Scientist: A phenylalanine in a target loop, with aspartates nearby, meets several antibody side chains at once. The target is a DUF1934 domain-containing protein from Cytobacillus horneckiae, and the binder is an antibody Fv.

Target sequence: MQYTVKLIELSTLIEEKAELEINGQRVVAFINSCPFEINQRGQYLVEMELTIFDDLVISKIDSDEKGIEQIGDSFSYFIRGTLNIDTGNIDAGILFDVDSEFLFDYGYLHNQNVQIRVDRLSVDFIG

Starting design: VH: EVQLVESGGGLVQPGGSLRLSCAASGFTLEYAASTWVRQAPGKGLEWVSVIVLSTRTGYADSVKGRFTISRHNSKNTLFLQMNSLRAEDTAVYYCARWDGETKEEVWGQGTTVTVSS VL: DIQMTQSPSSLSASVGDRVTITCRASQSIRKRLNWYQQKPGKAPKLLIFAASKLFTGAPSRFSGSGSGTDFTLTISSLQPEDFATYYCQQSYRRSPSTFGQGTKLEIK

Backbone model:
Amino acid sequence: MQYTVKLIELSTLIEEKAELEINGQRVVAFINSCPFEINQRGQYLVEMELTIFDDLVISKIDSDEKGIEQIGDSFSYFIRGTLNIDTGNIDAGILFDVDSEFLFDYGYLHNQNVQIRVDRLSVDFIG
Amino acid sequence: EVQLVESGGGLVQPGGSLRLSCAASGFTLEYAASTWVRQAPGKGLEWVSVIVLSTRTGYADSVKGRFTISRHNSKNTLFLQMNSLRAEDTAVYYCARWDGETKEEVWGQGTTVTVSS
Amino acid sequence: DIQMTQSPSSLSASVGDRVTITCRASQSIRKRLNWYQQKPGKAPKLLIFAASKLFTGAPSRFSGSGSGTDFTLTISSLQPEDFATYYCQQSYRRSPSTFGQGTKLEIK
């Protein structure tokens, strides 16, 4: 899924680490690819994906709060929002695509408020 | 309680069509993963198709474009529409249901499909 | 598709024996691996799901282990009712699920 983002900071310690602003929310993203030179501050078009190293676990939550929460100082996030099994996404204020093969066990969570844990918010810079 | 009952099997000529039914009782199918699995005579198990909710479906490559899985929620019944049948589709067809919430699985007894001239 | 290869294809054993059956996936399936038992003329029965979790009502002499590509089903002390065909099944990241070819367990 594509987003217009504001680049807040590129890490000097970790080349793949970028701090972005997406829909008014600050995120630490993992850079998968960037085929051009990046200026420190500016707007860019990115393709974003959720990176999950192991299995995806989807849990129902009682809260209707939507958003993302960084886990410590890592690239990992909790994502909270409404799950749509038919369209294959979670609406956390930012709409995230969830890979279809993770969803066949979770029909009972359709249109429920859920939480997932992802290992990285990964971006490809397009332009 | 809980059971799945397949029906609609029979003898059909190559190129023909058949519709299998799987009626559920004691639980609902809508939110569970409902599957068709087949077994040719003397052979192993072969996964055929899955459905969850309205549009989340999957098919084995050997049946894509020929078979259609569907579910009627009001009848609590799973279907498999089989078109352009071939001799290699001859098998016992089982329906099965996996509930991701309860971690429960139920199988039917199977219905036999024979594709022969 | 992810290919599942079981070993051995058939096995002869005596009551009381410890039996192991292996299953290898052509690529990592993490722990999305099920084990089924099937007797002639019957529907398969789930024994183990998520590689190592005992299904409700399955005998405790059955256990599963493994992650990634290599998985094992173990029967700690074979009983007369355990003579059957055993299948592994993967459901990892692919809508096409696949079964192994089966392992026939016969009385010696």

What are we going on?

Colleague: Every structure and binding effect here is predicted, not measured. Numbering is sequential along each chain. Antibody residues carry a heavy-chain or light-chain label, and the rest, like that phenylalanine, Phe104, are the target's.

Scientist: We begin with heavy-chain G100I in CDR-H3, where the glycine grazes Asp105 and Tyr108. What happens?

Colleague: It is predicted to be strongly deleterious. No reliable bound arrangement emerges, so contacts can't explain it, but the loop may need glycine's small size or flexibility. The starting sequence remains the working design.

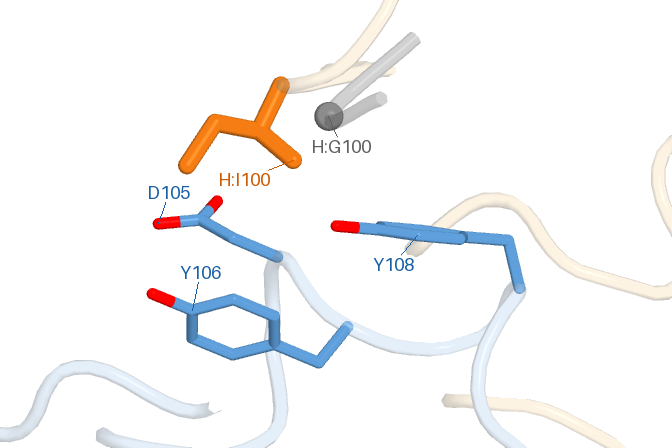
Heavy-chain G100I near Asp105, Tyr106 and Tyr108, with the old side chain gray, the new one orange and target residues blue. Only one of the repeated predictions is pictured each time, with dashes for its possible hydrogen bonds; a bond that most other predictions lack is treated as absent in the text.

Scientist: Light-chain Arg32 forms salt bridges with Asp55 and Asp105. What about R32K?

Colleague: That is predicted to stabilize the complex, and it enters the working design. Lysine bridges only to Asp55, while light-chain Arg94 takes over Asp105 and hydrogen-bonds to Glu101. Giving each aspartate its own positive partner may suit this acidic patch.

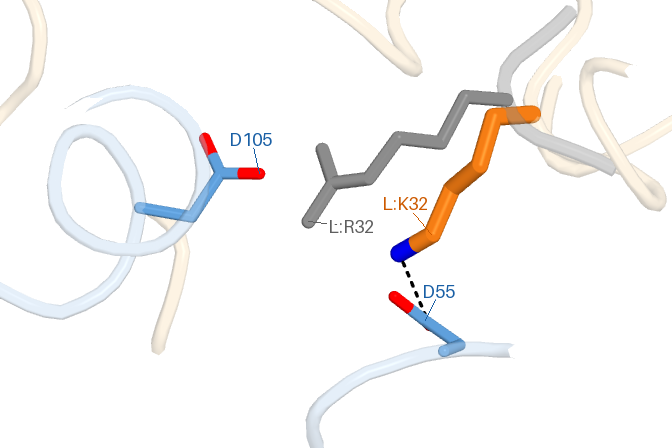
Light-chain R32K with Asp55 and Asp105.

Scientist: Next come heavy-chain G100D and light-chain R93K and S95E. The glycine skims Asp105 and Tyr108, the arginine rests on Glu101, and the serine hydrogen-bonds to Glu101 and touches Phe104.

Colleague: The trio is predicted to be deleterious and is dropped. The new aspartate sits close to Asp105, the glutamate is near Glu101, and the lysine hardly reaches Glu101. Charge repulsion is plausible, though the effects can't be separated.

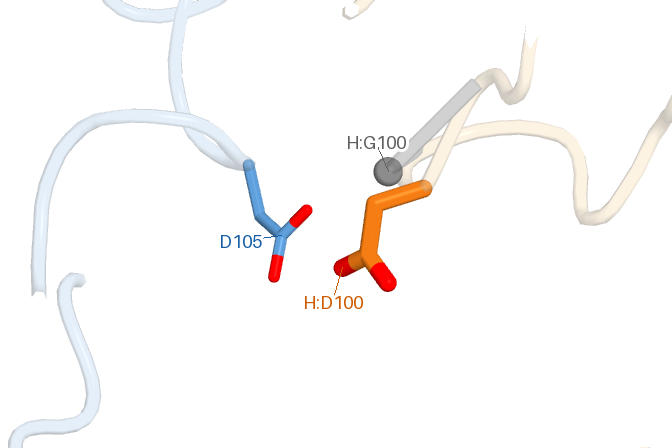
Heavy-chain G100D beside Asp105.

Scientist: Heavy-chain Ala33 only brushes Phe104. How does A33L fare?

Colleague: It is predicted to be beneficial, so it stays. Leucine packs against the ring, probably burying more nonpolar surface, which seems to outweigh a lost hydrogen bond between light-chain Ser95 and Glu101.

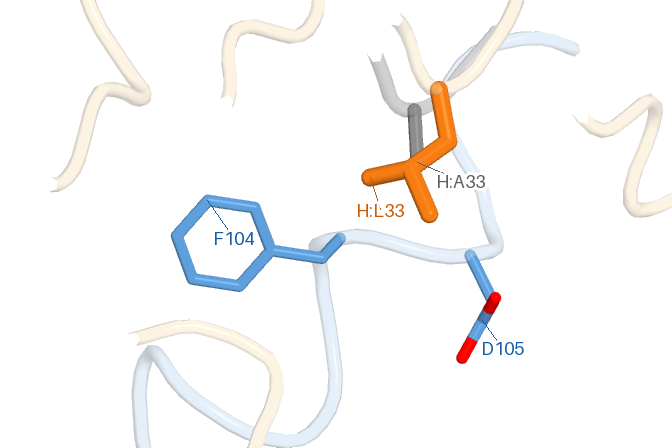
Heavy-chain A33L with Phe104 and Asp105.

Scientist: Light-chain Lys32 pairs with Asp55. What if K32R restores the arginine?

Colleague: The reversal is predicted to destabilize the complex, so lysine remains. Arginine again spans Asp55 and Asp105, but light-chain Arg94 loses its hydrogen bond to Glu101 and its packing on Phe104. The extra salt bridge apparently comes at that neighbor's expense.

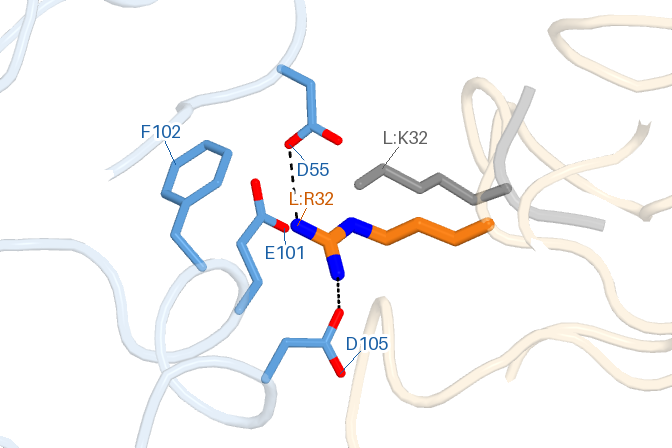
Light-chain K32R among Asp55, Glu101, Phe102 and Asp105.

Scientist: And light-chain R93K alone, where the arginine lies against Glu101?

Colleague: Predicted to be neutral, and not adopted. Lysine keeps the charge and the contact. Elsewhere, light-chain Tyr92 gains Phe102, while light-chain Lys32's salt bridge and a heavy-chain Thr55 hydrogen bond disappear, with no evident net cost.

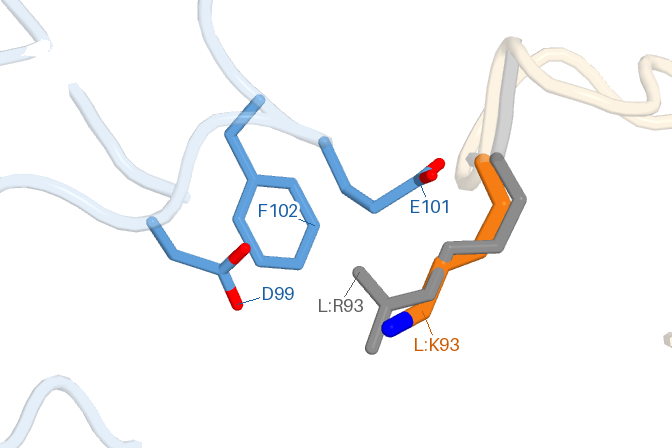
Light-chain R93K near Asp99, Glu101 and Phe102.

Scientist: This round combines heavy-chain L53T and R56I with light-chain K53S. The leucine touches Ile85 and His110. The arginine hydrogen-bonds to the Ile85 and Asp86 backbone and contacts Ser100 and Phe104. The lysine has no lasting partner.

Colleague: Together they are predicted to be beneficial, and all join the working design. Isoleucine packs on Leu103 and Phe104, threonine just grazes Ile85 and Asp86, and serine stays unengaged. Heavy-chain Tyr31 leaves Tyr108, gaining Ile85 and a hydrogen bond to Asp86, while heavy-chain Ser54 and Thr55 lose bonds to Asp86. Better nonpolar packing may explain the gain, but no single mutation can claim it.

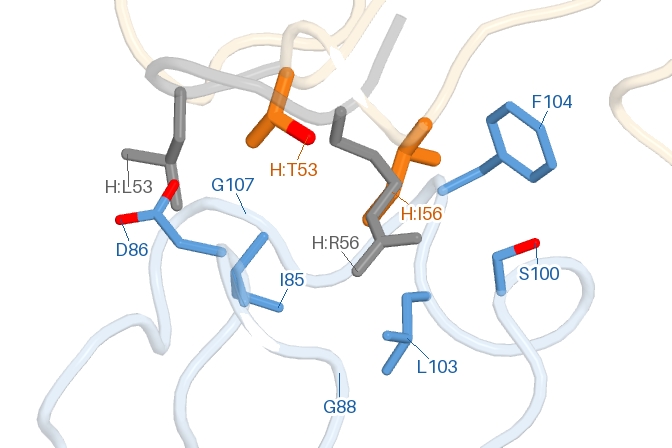
Heavy-chain R56I and L53T with Ile85, Asp86, Ser100, Leu103 and Phe104.

Scientist: What about heavy-chain L33W, V50Y and G100P? The leucine and valine press on Phe104, and the glycine is lightly against Asp105 and Tyr108.

Colleague: These are predicted to destabilize the complex severely, and we discard them. There is no trustworthy pose to inspect. Two large rings might crowd Phe104, or proline might distort CDR-H3.

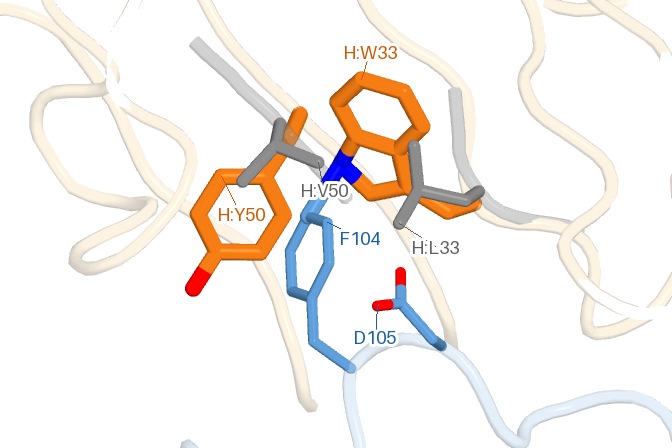
Heavy-chain L33W and V50Y with Phe104 and Asp105.

Scientist: Now heavy-chain V52T, T53A and W98D. Valine contacts Phe104, threonine skims Ile85 and Asp86, and tryptophan brushes Asp105.

Colleague: This set is predicted to be highly deleterious and is left behind. The pose is again uncertain, so I can only speculate: a hydroxyl beside Phe104, an acid near Asp105 or the loss of tryptophan's structural support could each hurt.

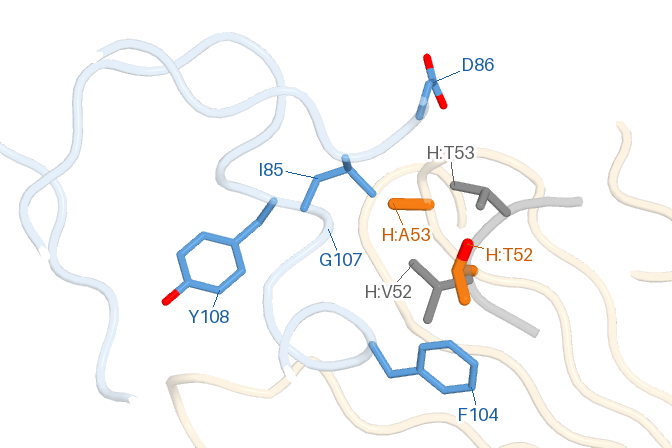
Heavy-chain V52T and T53A near Ile85, Asp86, Phe104 and Tyr108.

Scientist: Take heavy-chain Y31K and T57P with light-chain K32N. The tyrosine lies on Ile85, Asp86, Gly107 and His110, hydrogen-bonding to Asp86 and His110. The threonine grazes Phe104, and the lysine pairs with Asp55.

Colleague: The combination is predicted to destabilize the complex greatly, so the working design stands. The new lysine moves to Gly107 and Tyr108, proline makes no steady contact, and asparagine offers Asp55 only a hydrogen bond. Heavy-chain Ile56 also loses Leu103 and Phe104. Several anchors probably suffer at once.

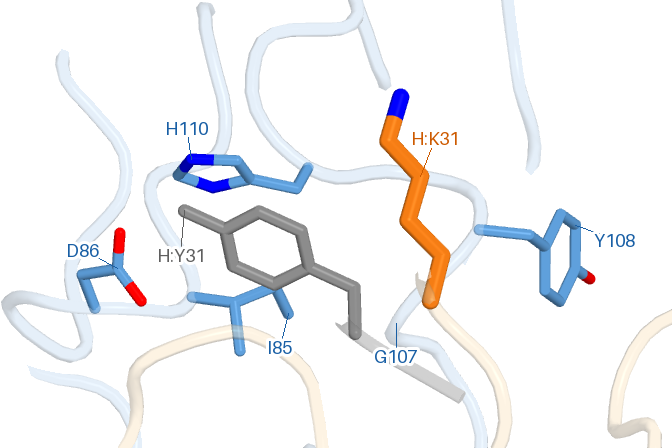
Heavy-chain Y31K with Ile85, Asp86, Gly107, Tyr108 and His110.

Scientist: Heavy-chain Val52 sits against Phe104. What does V52L do?

Colleague: It is predicted to be neutral, and valine stays. Leucine reaches Ile85 and Leu103 as well as Phe104, so there seems to be room, but no reward for filling it.

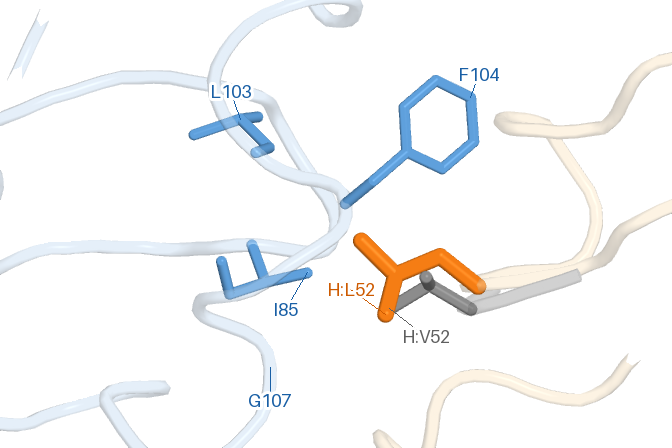
Heavy-chain V52L with Ile85, Leu103 and Phe104.

Scientist: And heavy-chain T57I, where threonine makes glancing contact with Phe104?

Colleague: Stability is predicted to be essentially unchanged, so we keep threonine. Isoleucine touches the ring just as lightly, suggesting a peripheral position.

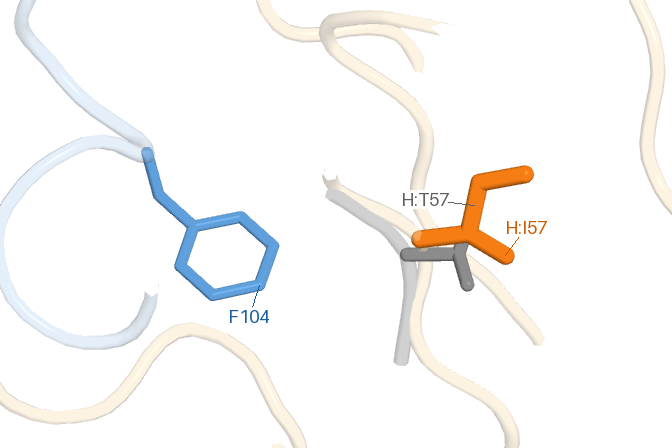
Heavy-chain T57I near Phe104.

Scientist: Consider heavy-chain Y31F, I56Q and G100E. Tyrosine holds its hydrogen bonds to Asp86 and His110, isoleucine covers Leu103 and Phe104, and glycine grazes Asp105 and Tyr108.

Colleague: They are predicted to be strongly deleterious, and none is retained. Phenylalanine touches Gly107 and His110 but lacks the hydroxyl for those bonds. Glutamine keeps Phe104 and bonds to the Ser100 backbone, but loses Leu103. Glutamate brings negative charge against Asp105. Any of these could contribute.

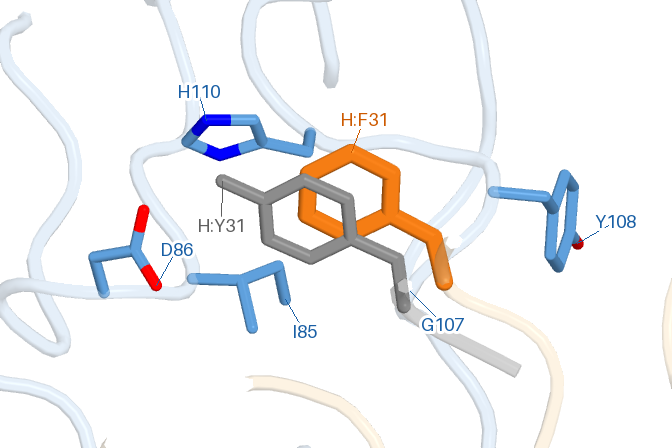
Heavy-chain Y31F with Ile85, Asp86, Gly107 and His110.

Scientist: What about heavy-chain I56Y by itself, replacing the isoleucine on Leu103 and Phe104?

Colleague: Tyrosine is predicted to destabilize the complex sharply, so isoleucine stays. The ring contacts Ser100 and Phe104 but misses Leu103, and light-chain Ser95 loses Phe104. A compact aliphatic shape probably fits here better.

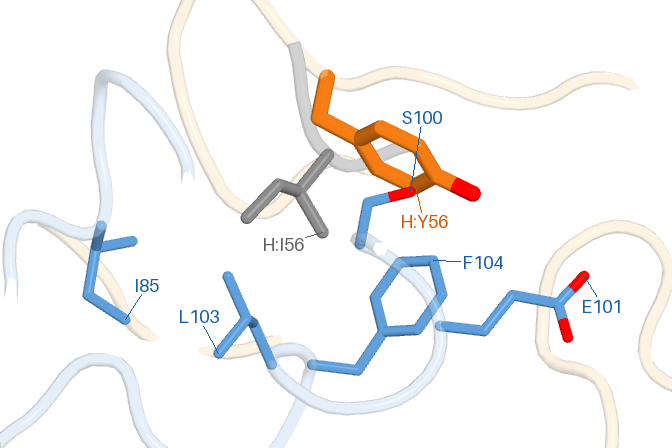
Heavy-chain I56Y with Ser100, Leu103 and Phe104.

Scientist: Heavy-chain Thr55 now only brushes Asp86. How does T55R turn out?

Colleague: It is predicted to be neutral and isn't carried forward. Arginine skims Asp86 and Thr87 without forming a salt bridge, so its charge likely adds little.

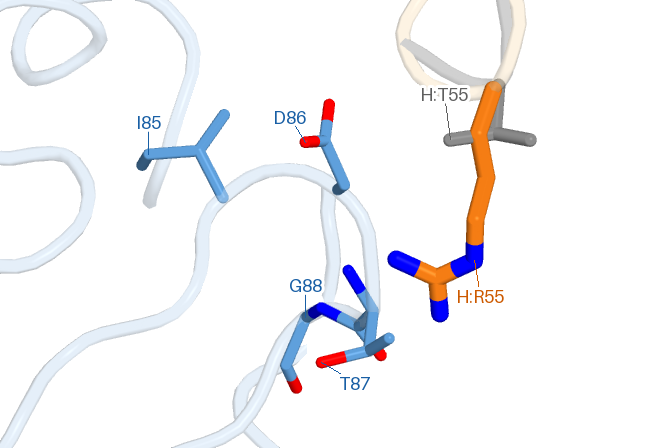
Heavy-chain T55R near Ile85, Asp86, Thr87 and Gly88.

Scientist: Light-chain Phe55 has no persistent target contact. What about F55Y?

Colleague: That mutation is predicted to be neutral, leaving the working design as it is. Tyrosine makes no steady contact either, so the hydroxyl presumably has nothing to engage.

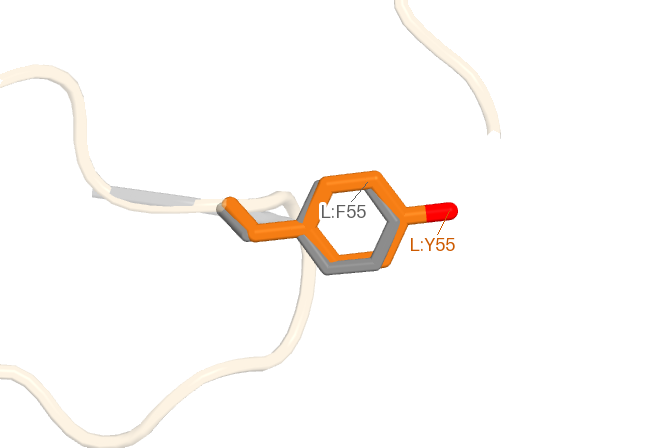
Light-chain F55Y, with no target residue close enough to draw.

Scientist: Which design comes out best overall?

Colleague: The one carrying heavy-chain A33L, L53T and R56I with light-chain R32K and K53S. It is predicted to be far more favorable than the start, with a confidently modelled interface.

Final design: VH: EVQLVESGGGLVQPGGSLRLSCAASGFTLEYALSTWVRQAPGKGLEWVSVIVTSTITGYADSVKGRFTISRHNSKNTLFLQMNSLRAEDTAVYYCARWDGETKEEVWGQGTTVTVSS VL: DIQMTQSPSSLSASVGDRVTITCRASQSIRKKLNWYQQKPGKAPKLLIFAASSLFTGAPSRFSGSGSGTDFTLTISSLQPEDFATYYCQQSYRRSPSTFGQGTKLEIK

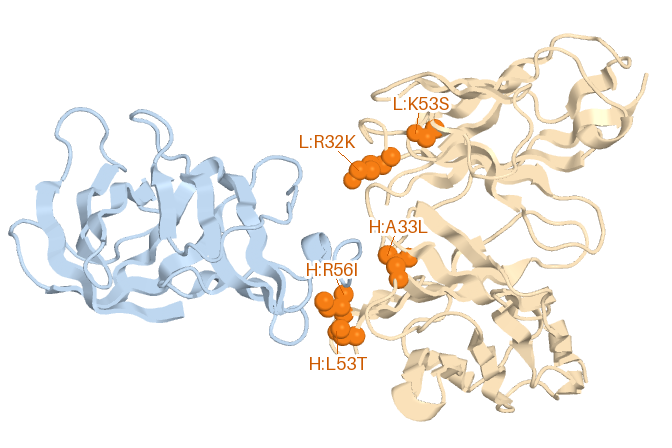
The whole final complex, with the target pale blue, the binder pale orange and side chains that differ from the start as orange spheres.

Scientist: So what does this target want from a binder?

Colleague: The predictions favor aliphatic side chains around Phe104: heavy-chain Leu33, Val50, Val52 and Ile56, the last also covering Leu103. Light-chain Arg94 and Ser95 add to that packing. Heavy-chain Tyr31 supplies a ring and hydrogen bonds at Asp86 and His110, and heavy-chain Glu101 rests on Tyr108. On the acidic side, they favor light-chain Lys32 for Asp55 and light-chain Arg94 for Asp105, with light-chain Tyr92 hydrogen-bonding to Asp54.

They argue against tyrosine at heavy-chain 56, arginine at light-chain 32 and replacing heavy-chain Gly100. More tentatively, since these mutations come only in combinations, they disfavor acids near Asp105 or Glu101, further large rings around Phe104 and giving up heavy-chain Tyr31.